The target is TusB, a subunit of a sulfurtransferase complex, from a Xanthomonadales bacterium.

Its sequence is: MDSNLHLVLGSADSFDACRQFVRQGDAVLLADAGVMALAGDLTGFSSEVPLLALHADVAARGLLQRAQTLPVQLVDDAQWAELVTAHTHTLSWK

The binder is an 86-residue minibinder, and it starts as: SLEDKVESIVNKYADDLEKAIDNGDEDALEDIIEDIAEDVVKELGIENIDPSLIAKAAVFAGYSGNYSVKELEDIILILLEILLQQ

Predicted structure:
Amino acid sequence: MDSNLHLVLGSADSFDACRQFVRQGDAVLLADAGVMALAGDLTGFSSEVPLLALHADVAARGLLQRAQTLPVQLVDDAQWAELVTAHTHTLSWK
Amino acid sequence: SLEDKVESIVNKYADDLEKAIDNGDEDALEDIIEDIAEDVVKELGIENIDPSLIAKAAVFAGYSGNYSVKELEDIILILLEILLQQ
Repeated sequence: MDSNLHLVLGSADSFDACRQFVRQGDAVLLADAGVMALAGDLTGFSSEVPLLALHADVAARGLLQRAQTLPVQLVDDAQWAELVTAHTHTLSWK
Repeated sequence: SLEDKVESIVNKYADDLEKAIDNGDEDALEDIIEDIAEDVVKELGIENIDPSLIAKAAVFAGYSGNYSVKELEDIILILLEILLQQ
């Protein structure tokens, strides 16, 4: 069964575009400017699809405290590499 | 195959896509990809895929100023395959 890692790099708008293509078995990783999705509206995002964000990028934008109130897992570069190997495809959203 | 059909249709728009990519013209790129998606849906008789959804998503997934026509073709194919997995 094919599964996708959705790498959101661009913005909260990139996250909104991405979420329409998320399926069970996928994961979403927010990085770079894409972590700004945490400042937006996450209503309706599936509780069964992991939502992750790079810790360094969240910290750089002052979003650590907000992230603690959200259903998001903060990850490092090693965990990102594991996510890539765990999914059939990686699709980047800018 | 879906791959062959998408390739054939994208080739019809290749010059327009190259111009939009070179100009960084996201609006033109979105319009062209919507036309491609409409042609694919029509030729394959697919009734429950919105070509506008493909076009909007492909701009976010594909636009970087570095994309080629082939990379856009691949993105369109992946997005279609995801939507057909129902």

The site on TusB has a helical part, with D13, S14, A17, Q20 and F21, and a strand part, with N4, H89, L91, S92 and W93. Loops contribute D2, V22, R23 and K94. The binder faces this surface with its third and fourth helices.

All the structures and outcomes that follow come from a computational model, so they are plausible predictions that no experiment has verified. Every replacement is in the binder, and each variant is built on and compared with the best design so far, which we call the reference.

## Variant 1: positions 79 and 83

We begin in the fourth helix, with L to W at position 79 and L to V at position 83. The pair is predicted to impair binding. In the reference, L79 lies against the target's F21 and W93, and L83 also touches F21. The variant has no reliable bound structure, so we cannot read its contacts. Tryptophan may be too bulky, or valine too short. We keep the starting design.

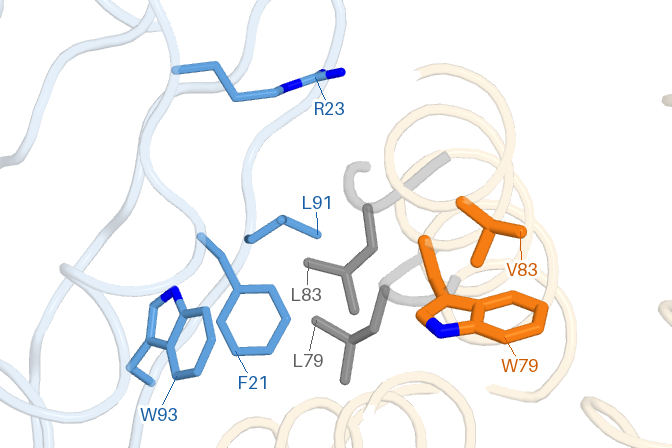
L to W at position 79 and L to V at position 83, near the target's F21, R23, L91 and W93, with old side chains in gray, new ones in orange and target residues in blue. Here and below, any dashes link polar atoms that lie close in one sampled model; some don't hold up in repeat predictions, and the text doesn't count them.

## Variant 2: positions 53 and 83

Next come L to I at position 53 and L to F at position 83, which together are predicted to be deleterious. Binder L53, in the third helix, rests on the target's Q20 and F21, while L83 meets F21 from the fourth. Both replacements stay hydrophobic, yet the model cannot place this binder with confidence. Shape may matter here, though we cannot tell at which position.

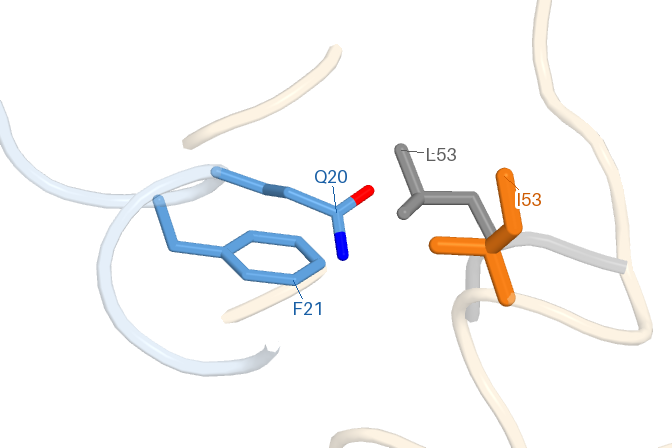
L to I at position 53, beside the target's Q20 and F21.

## Variant 3: position 57

A to V at position 57, in the third helix, is predicted to impair binding. The alanine's methyl group sits against the rings of the target's F21 and W93. With valine, no dependable arrangement of the complex emerges. Valine branches right next to the backbone, and I suspect there is no room for that branch.

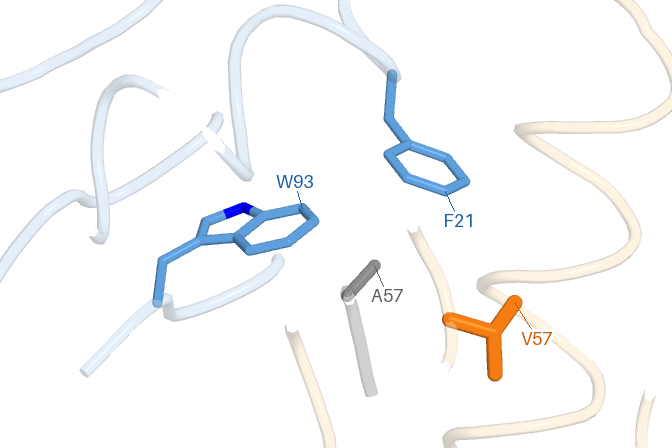
A to V at position 57, laid onto the reference's pose, with the target's F21 and W93.

## Variant 4: positions 60 and 82

Now we combine F to Y at position 60 with I to S at position 82. The prediction is that this is beneficial. Binder F60 lies across the target's D13, S14 and A17, and its backbone hydrogen-bonds to the backbone of K94. Tyrosine keeps all of that and also reaches W93.

At position 82, isoleucine leans on the target's F21 and R23. Serine still touches F21 and adds a hydrogen bond to its backbone. Meanwhile, the binder's E81 gains a backbone hydrogen bond to R23, and its Q85 both hydrogen-bonds to that arginine and rests against it. Perhaps the smaller serine lets R23 find polar partners, but we cannot divide the credit between the replacements. Both go into the new reference.

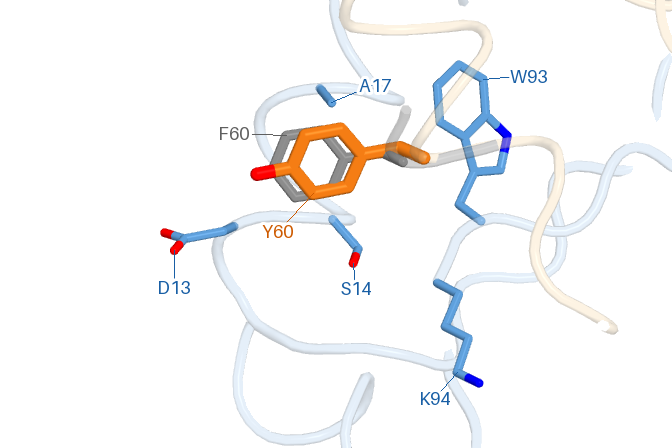
F to Y at position 60, among the target's D13, S14, A17, W93 and K94.

## Variant 5: positions 53 and 63

L to D at position 53, together with Y to L at position 63, is predicted to be neutral. In the current reference, L53 contacts the target's F21, whereas aspartate only grazes Q20 and F21. Binder Y63 just brushes the target's K94, and leucine makes no lasting contact at all. Both positions appear to be peripheral, and the reference stays as it is.

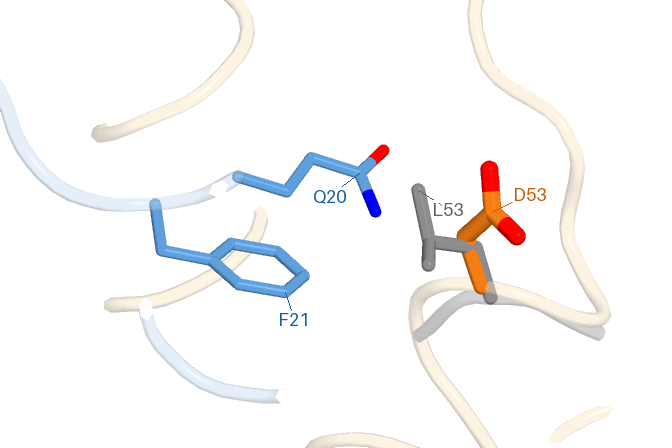
L to D at position 53, next to the target's Q20 and F21.

## Variant 6: position 79

Here the only replacement is L to Y at position 79, and it is predicted to be strongly deleterious. The leucine's packing against the target's F21 and W93 gives way to a complex the model cannot settle. An aromatic neighborhood does not necessarily welcome another ring. Tyrosine is longer and more rigid than leucine, and it probably does not fit.

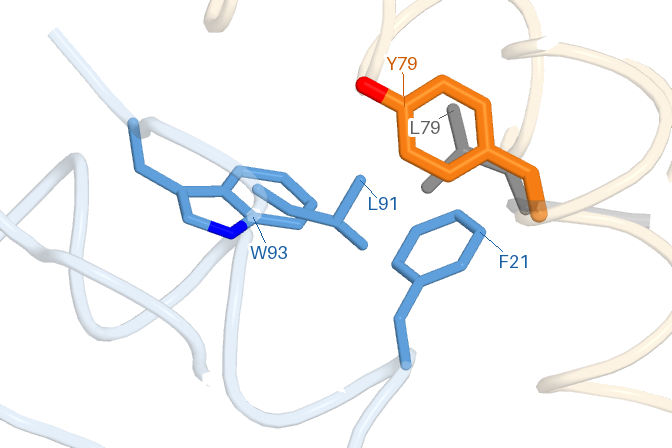
L to Y at position 79, with the target's F21, L91 and W93.

## Variant 7: positions 78 and 79

With I to V at position 78 and L to F at position 79, we get a large predicted impairment of binding. Binder I78 normally covers H89 and L91 on the target's strand, beside L79 on F21 and W93. The variant yields no trustworthy pose. Shortening I78 may contribute, but notice that every ring tried at position 79 has come with a loss, which suggests a limit on size or shape.

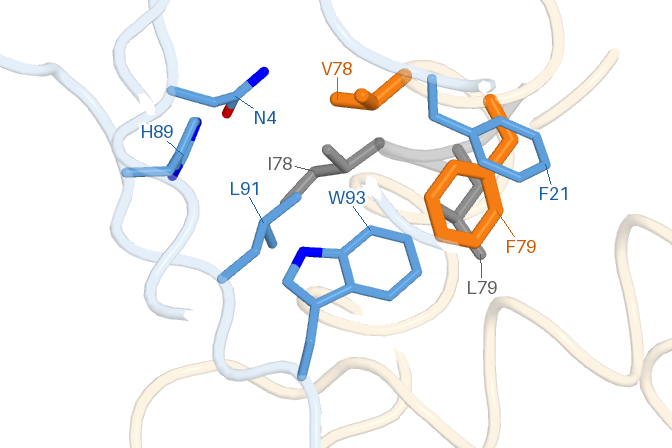
I to V at position 78 and L to F at position 79, near the target's N4, F21, H89, L91 and W93.

## Variant 8: positions 60 and 82

This variant carries Y to K at position 60 and S to I at position 82, restoring the starting residue there. It is predicted to be deleterious. It gives up the ring that spans the target's D13, S14, A17 and W93, along with the hydroxyl that can bond to the backbone of F21, and its placement becomes uncertain. Lysine might in principle pair with D13, but a flexible chain is probably a poor substitute for a broad ring. Either replacement could contribute.

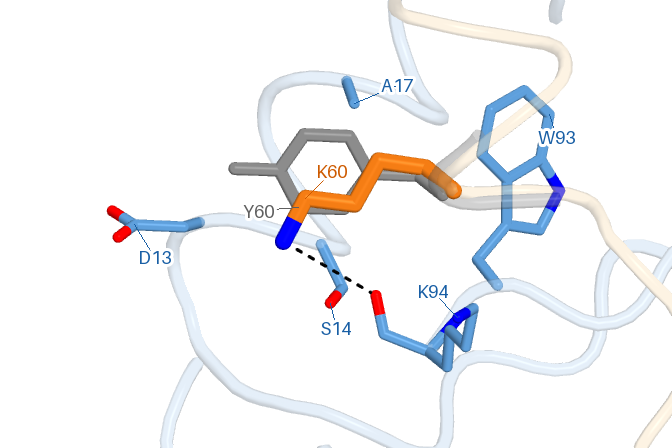
Y to K at position 60, with the target's D13, S14, A17, W93 and K94.

## Variant 9: position 53

For L to K at position 53, the predicted effect is neutral. Leucine touches the target's F21, and lysine lies along both Q20 and F21. Its hydrocarbon stem can presumably stand in for leucine while the charged tip stays in water. So this position has tolerated either charge, without any gain, and we keep leucine.

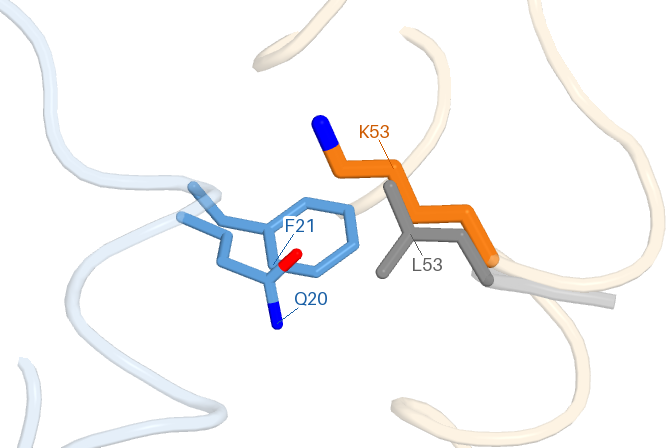
L to K at position 53, alongside the target's Q20 and F21.

## Variant 10: position 54

One residue along, I to T at position 54 is predicted to impair binding. Isoleucine sits against the target's F21, and threonine hardly reaches it. Both are branched near the backbone, but threonine is smaller and polar, so the likely cost is lost hydrophobic cover for that ring.

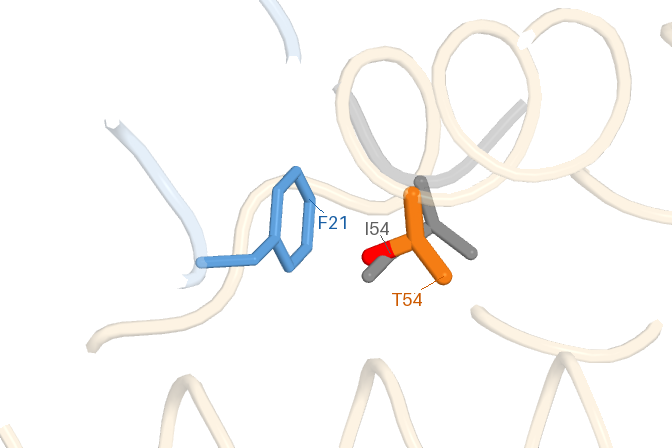
I to T at position 54, beside the target's F21.

## Variant 11: positions 61 and 63

We now pair A to K at position 61 with Y to G at position 63. A large deleterious effect is predicted. Binder A61 faces the target's L91 and W93, and Y63 only skims K94. The variant has no well-defined binding mode. Lysine would bring a charge onto a hydrophobic patch, and glycine could loosen the third helix, so either may be responsible.

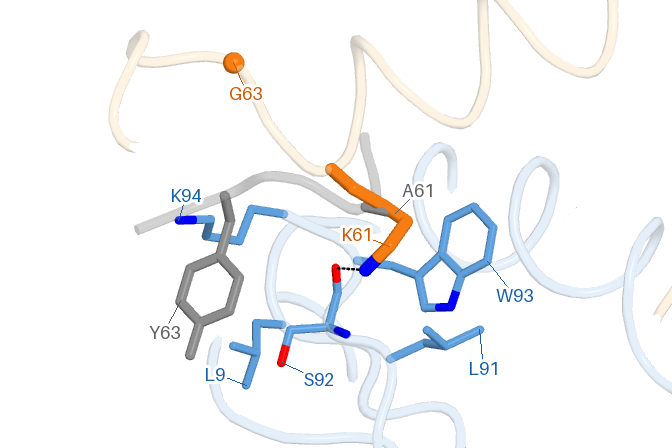
A to K at position 61 and Y to G at position 63, near the target's L9, L91, S92, W93 and K94.

## Variant 12: position 57

A to G at position 57 is predicted to improve binding greatly. Alanine presses on the target's F21 and W93, while glycine scarcely touches them, and the binder's L53 regains contact with Q20. The contacts alone do not explain so large a gain, especially as glycine usually destabilizes a helix. My inference is that even a methyl group crowds these rings, and removing it lets the helix seat better. That also fits the result with valine. This variant becomes the reference.

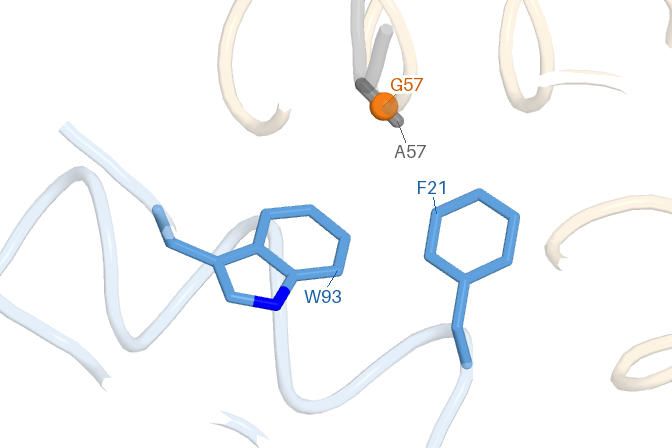
A to G at position 57, facing the target's F21 and W93.

## Variant 13: positions 57 and 81

Take G to M at position 57 together with E to Q at position 81: the pair is predicted to impair binding severely. Glycine leaves space by the target's F21 and W93. Binder E81 makes its backbone hydrogen bond to R23 but lies near the like-charged D2. Glutamine should ease that repulsion, yet no convincing complex forms. Crowding by methionine would agree with the other results at position 57, though the glutamine is never tested alone.

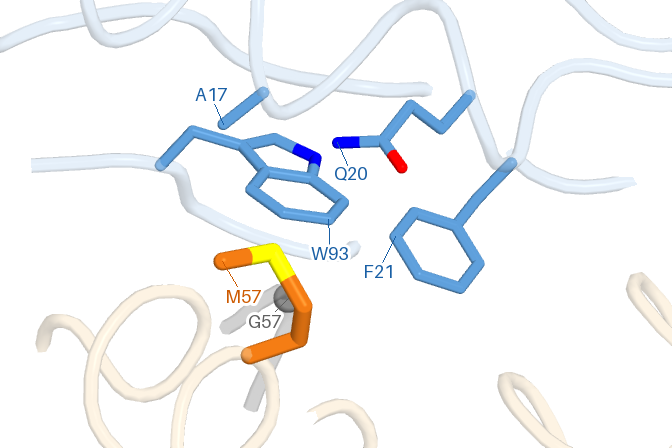
G to M at position 57, with the target's A17, Q20, F21 and W93.

## Variant 14: position 61

A to I at position 61 is predicted to be beneficial. In the current reference, alanine reaches only the target's W93, whereas isoleucine packs against both L91 and W93. Just one helical turn from G57, then, there seems to be room to fill. The earlier lysine variant is consistent with this space needing a nonpolar occupant. We carry I61 into the reference.

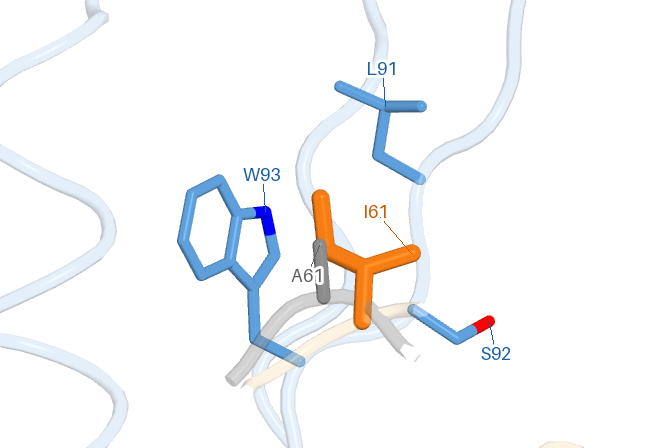
A to I at position 61, against the target's L91, S92 and W93.

## Variant 15: position 82

The replacement of S to D at position 82 is predicted to be highly deleterious. By now, the serine hydrogen-bonds to the target's N4 and touches F21. Aspartate keeps both contacts and adds a salt bridge to R23, but the backbone hydrogen bond from the binder's E81 to R23 disappears. Aspartate may draw the arginine out of position, or pay heavily for shedding water. A new salt bridge does not guarantee a better interface.

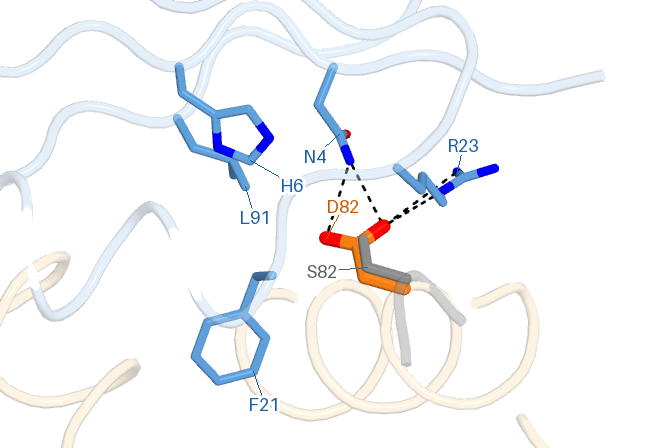
S to D at position 82, among the target's N4, H6, F21, R23 and L91.

## Variant 16: position 79

With L to R at position 79, binding is predicted to be greatly impaired. Leucine provides a compact nonpolar contact with the target's F21 and W93, and with arginine the model finds no secure placement. Arginine can stack on aromatic rings, but here its length and charge probably outweigh that. Like the rings tried at this position, it is larger than leucine.

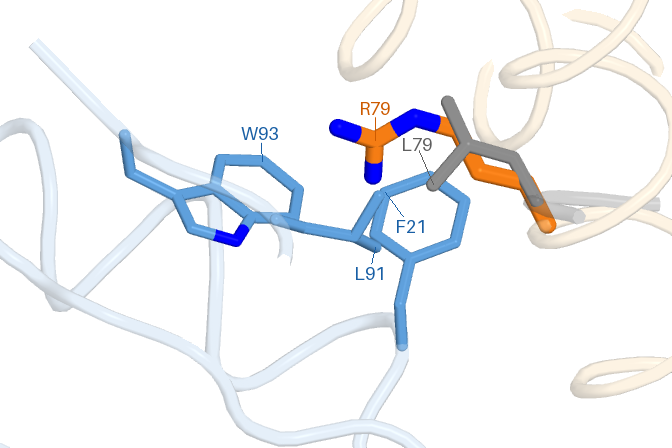
L to R at position 79, superimposed on the reference's pose, with the target's F21, L91 and W93.

## Variant 17: positions 53 and 60

L to T at position 53 and Y to W at position 60 are together predicted to impair binding. Threonine keeps the leucine's contact with the target's F21 but loses Q20. Tryptophan covers D13, S14, A17 and W93 as tyrosine does, and touches K94, but the backbone hydrogen bond to K94 is gone. The larger ring may displace the backbone, although threonine could share the blame. We keep the reference.

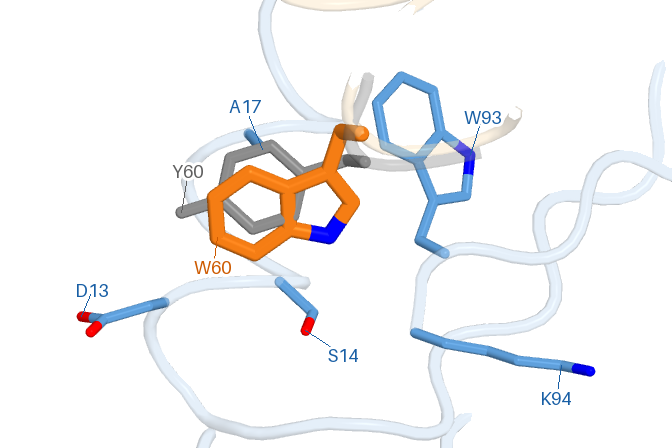
Y to W at position 60, with the target's D13, S14, A17, W93 and K94.

## What the target wants

The best design is variant 14, which is predicted to bind far better than the start, with a confidently modelled interface. It carries A to G at position 57, F to Y at position 60, A to I at position 61 and I to S at position 82.

Its sequence is: SLEDKVESIVNKYADDLEKAIDNGDEDALEDIIEDIAEDVVKELGIENIDPSLIAKGAVYIGYSGNYSVKELEDIILILLESLLQQ

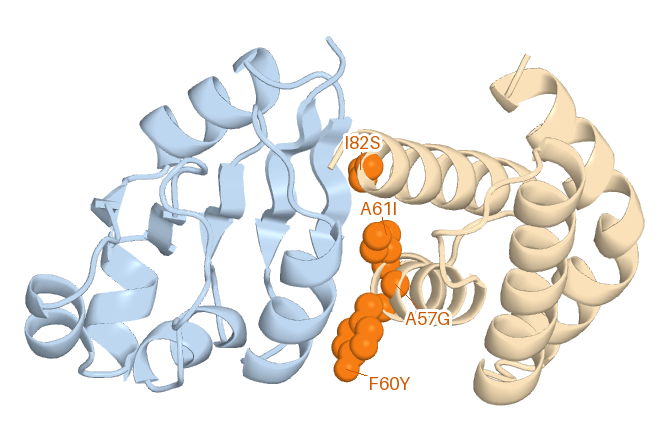
The whole final complex, with the target in pale blue, the binder in pale orange and the side chains that differ from the start as orange spheres.

The predictions favor a close, nonpolar fit around the target's F21 and W93. That means leucine at binder position 79, isoleucine at 54, and isoleucine at 61 reaching across to L91. The binder's I78 and L83 complete this surface, though neither is varied alone. Position 57 does best with no side chain at all. At position 60, they favor tyrosine, which spans the target's helix and W93 while keeping the backbone hydrogen bond to K94.

At the polar edge, the favored design has a small, uncharged serine at position 82 bonding to the target's N4. The binder's E81 and Q85 hold R23, and its Q86 bonds to the backbone of Q20 and V22. Positions 53 and 63 look more forgiving.

The predictions argue against bulk at position 57, rings or arginine at 79, a smaller polar residue at 54 and aspartate at 82. Less certainly, because they come only in pairs of replacements, they also disfavor lysine at 60 or 61 and tryptophan at 60.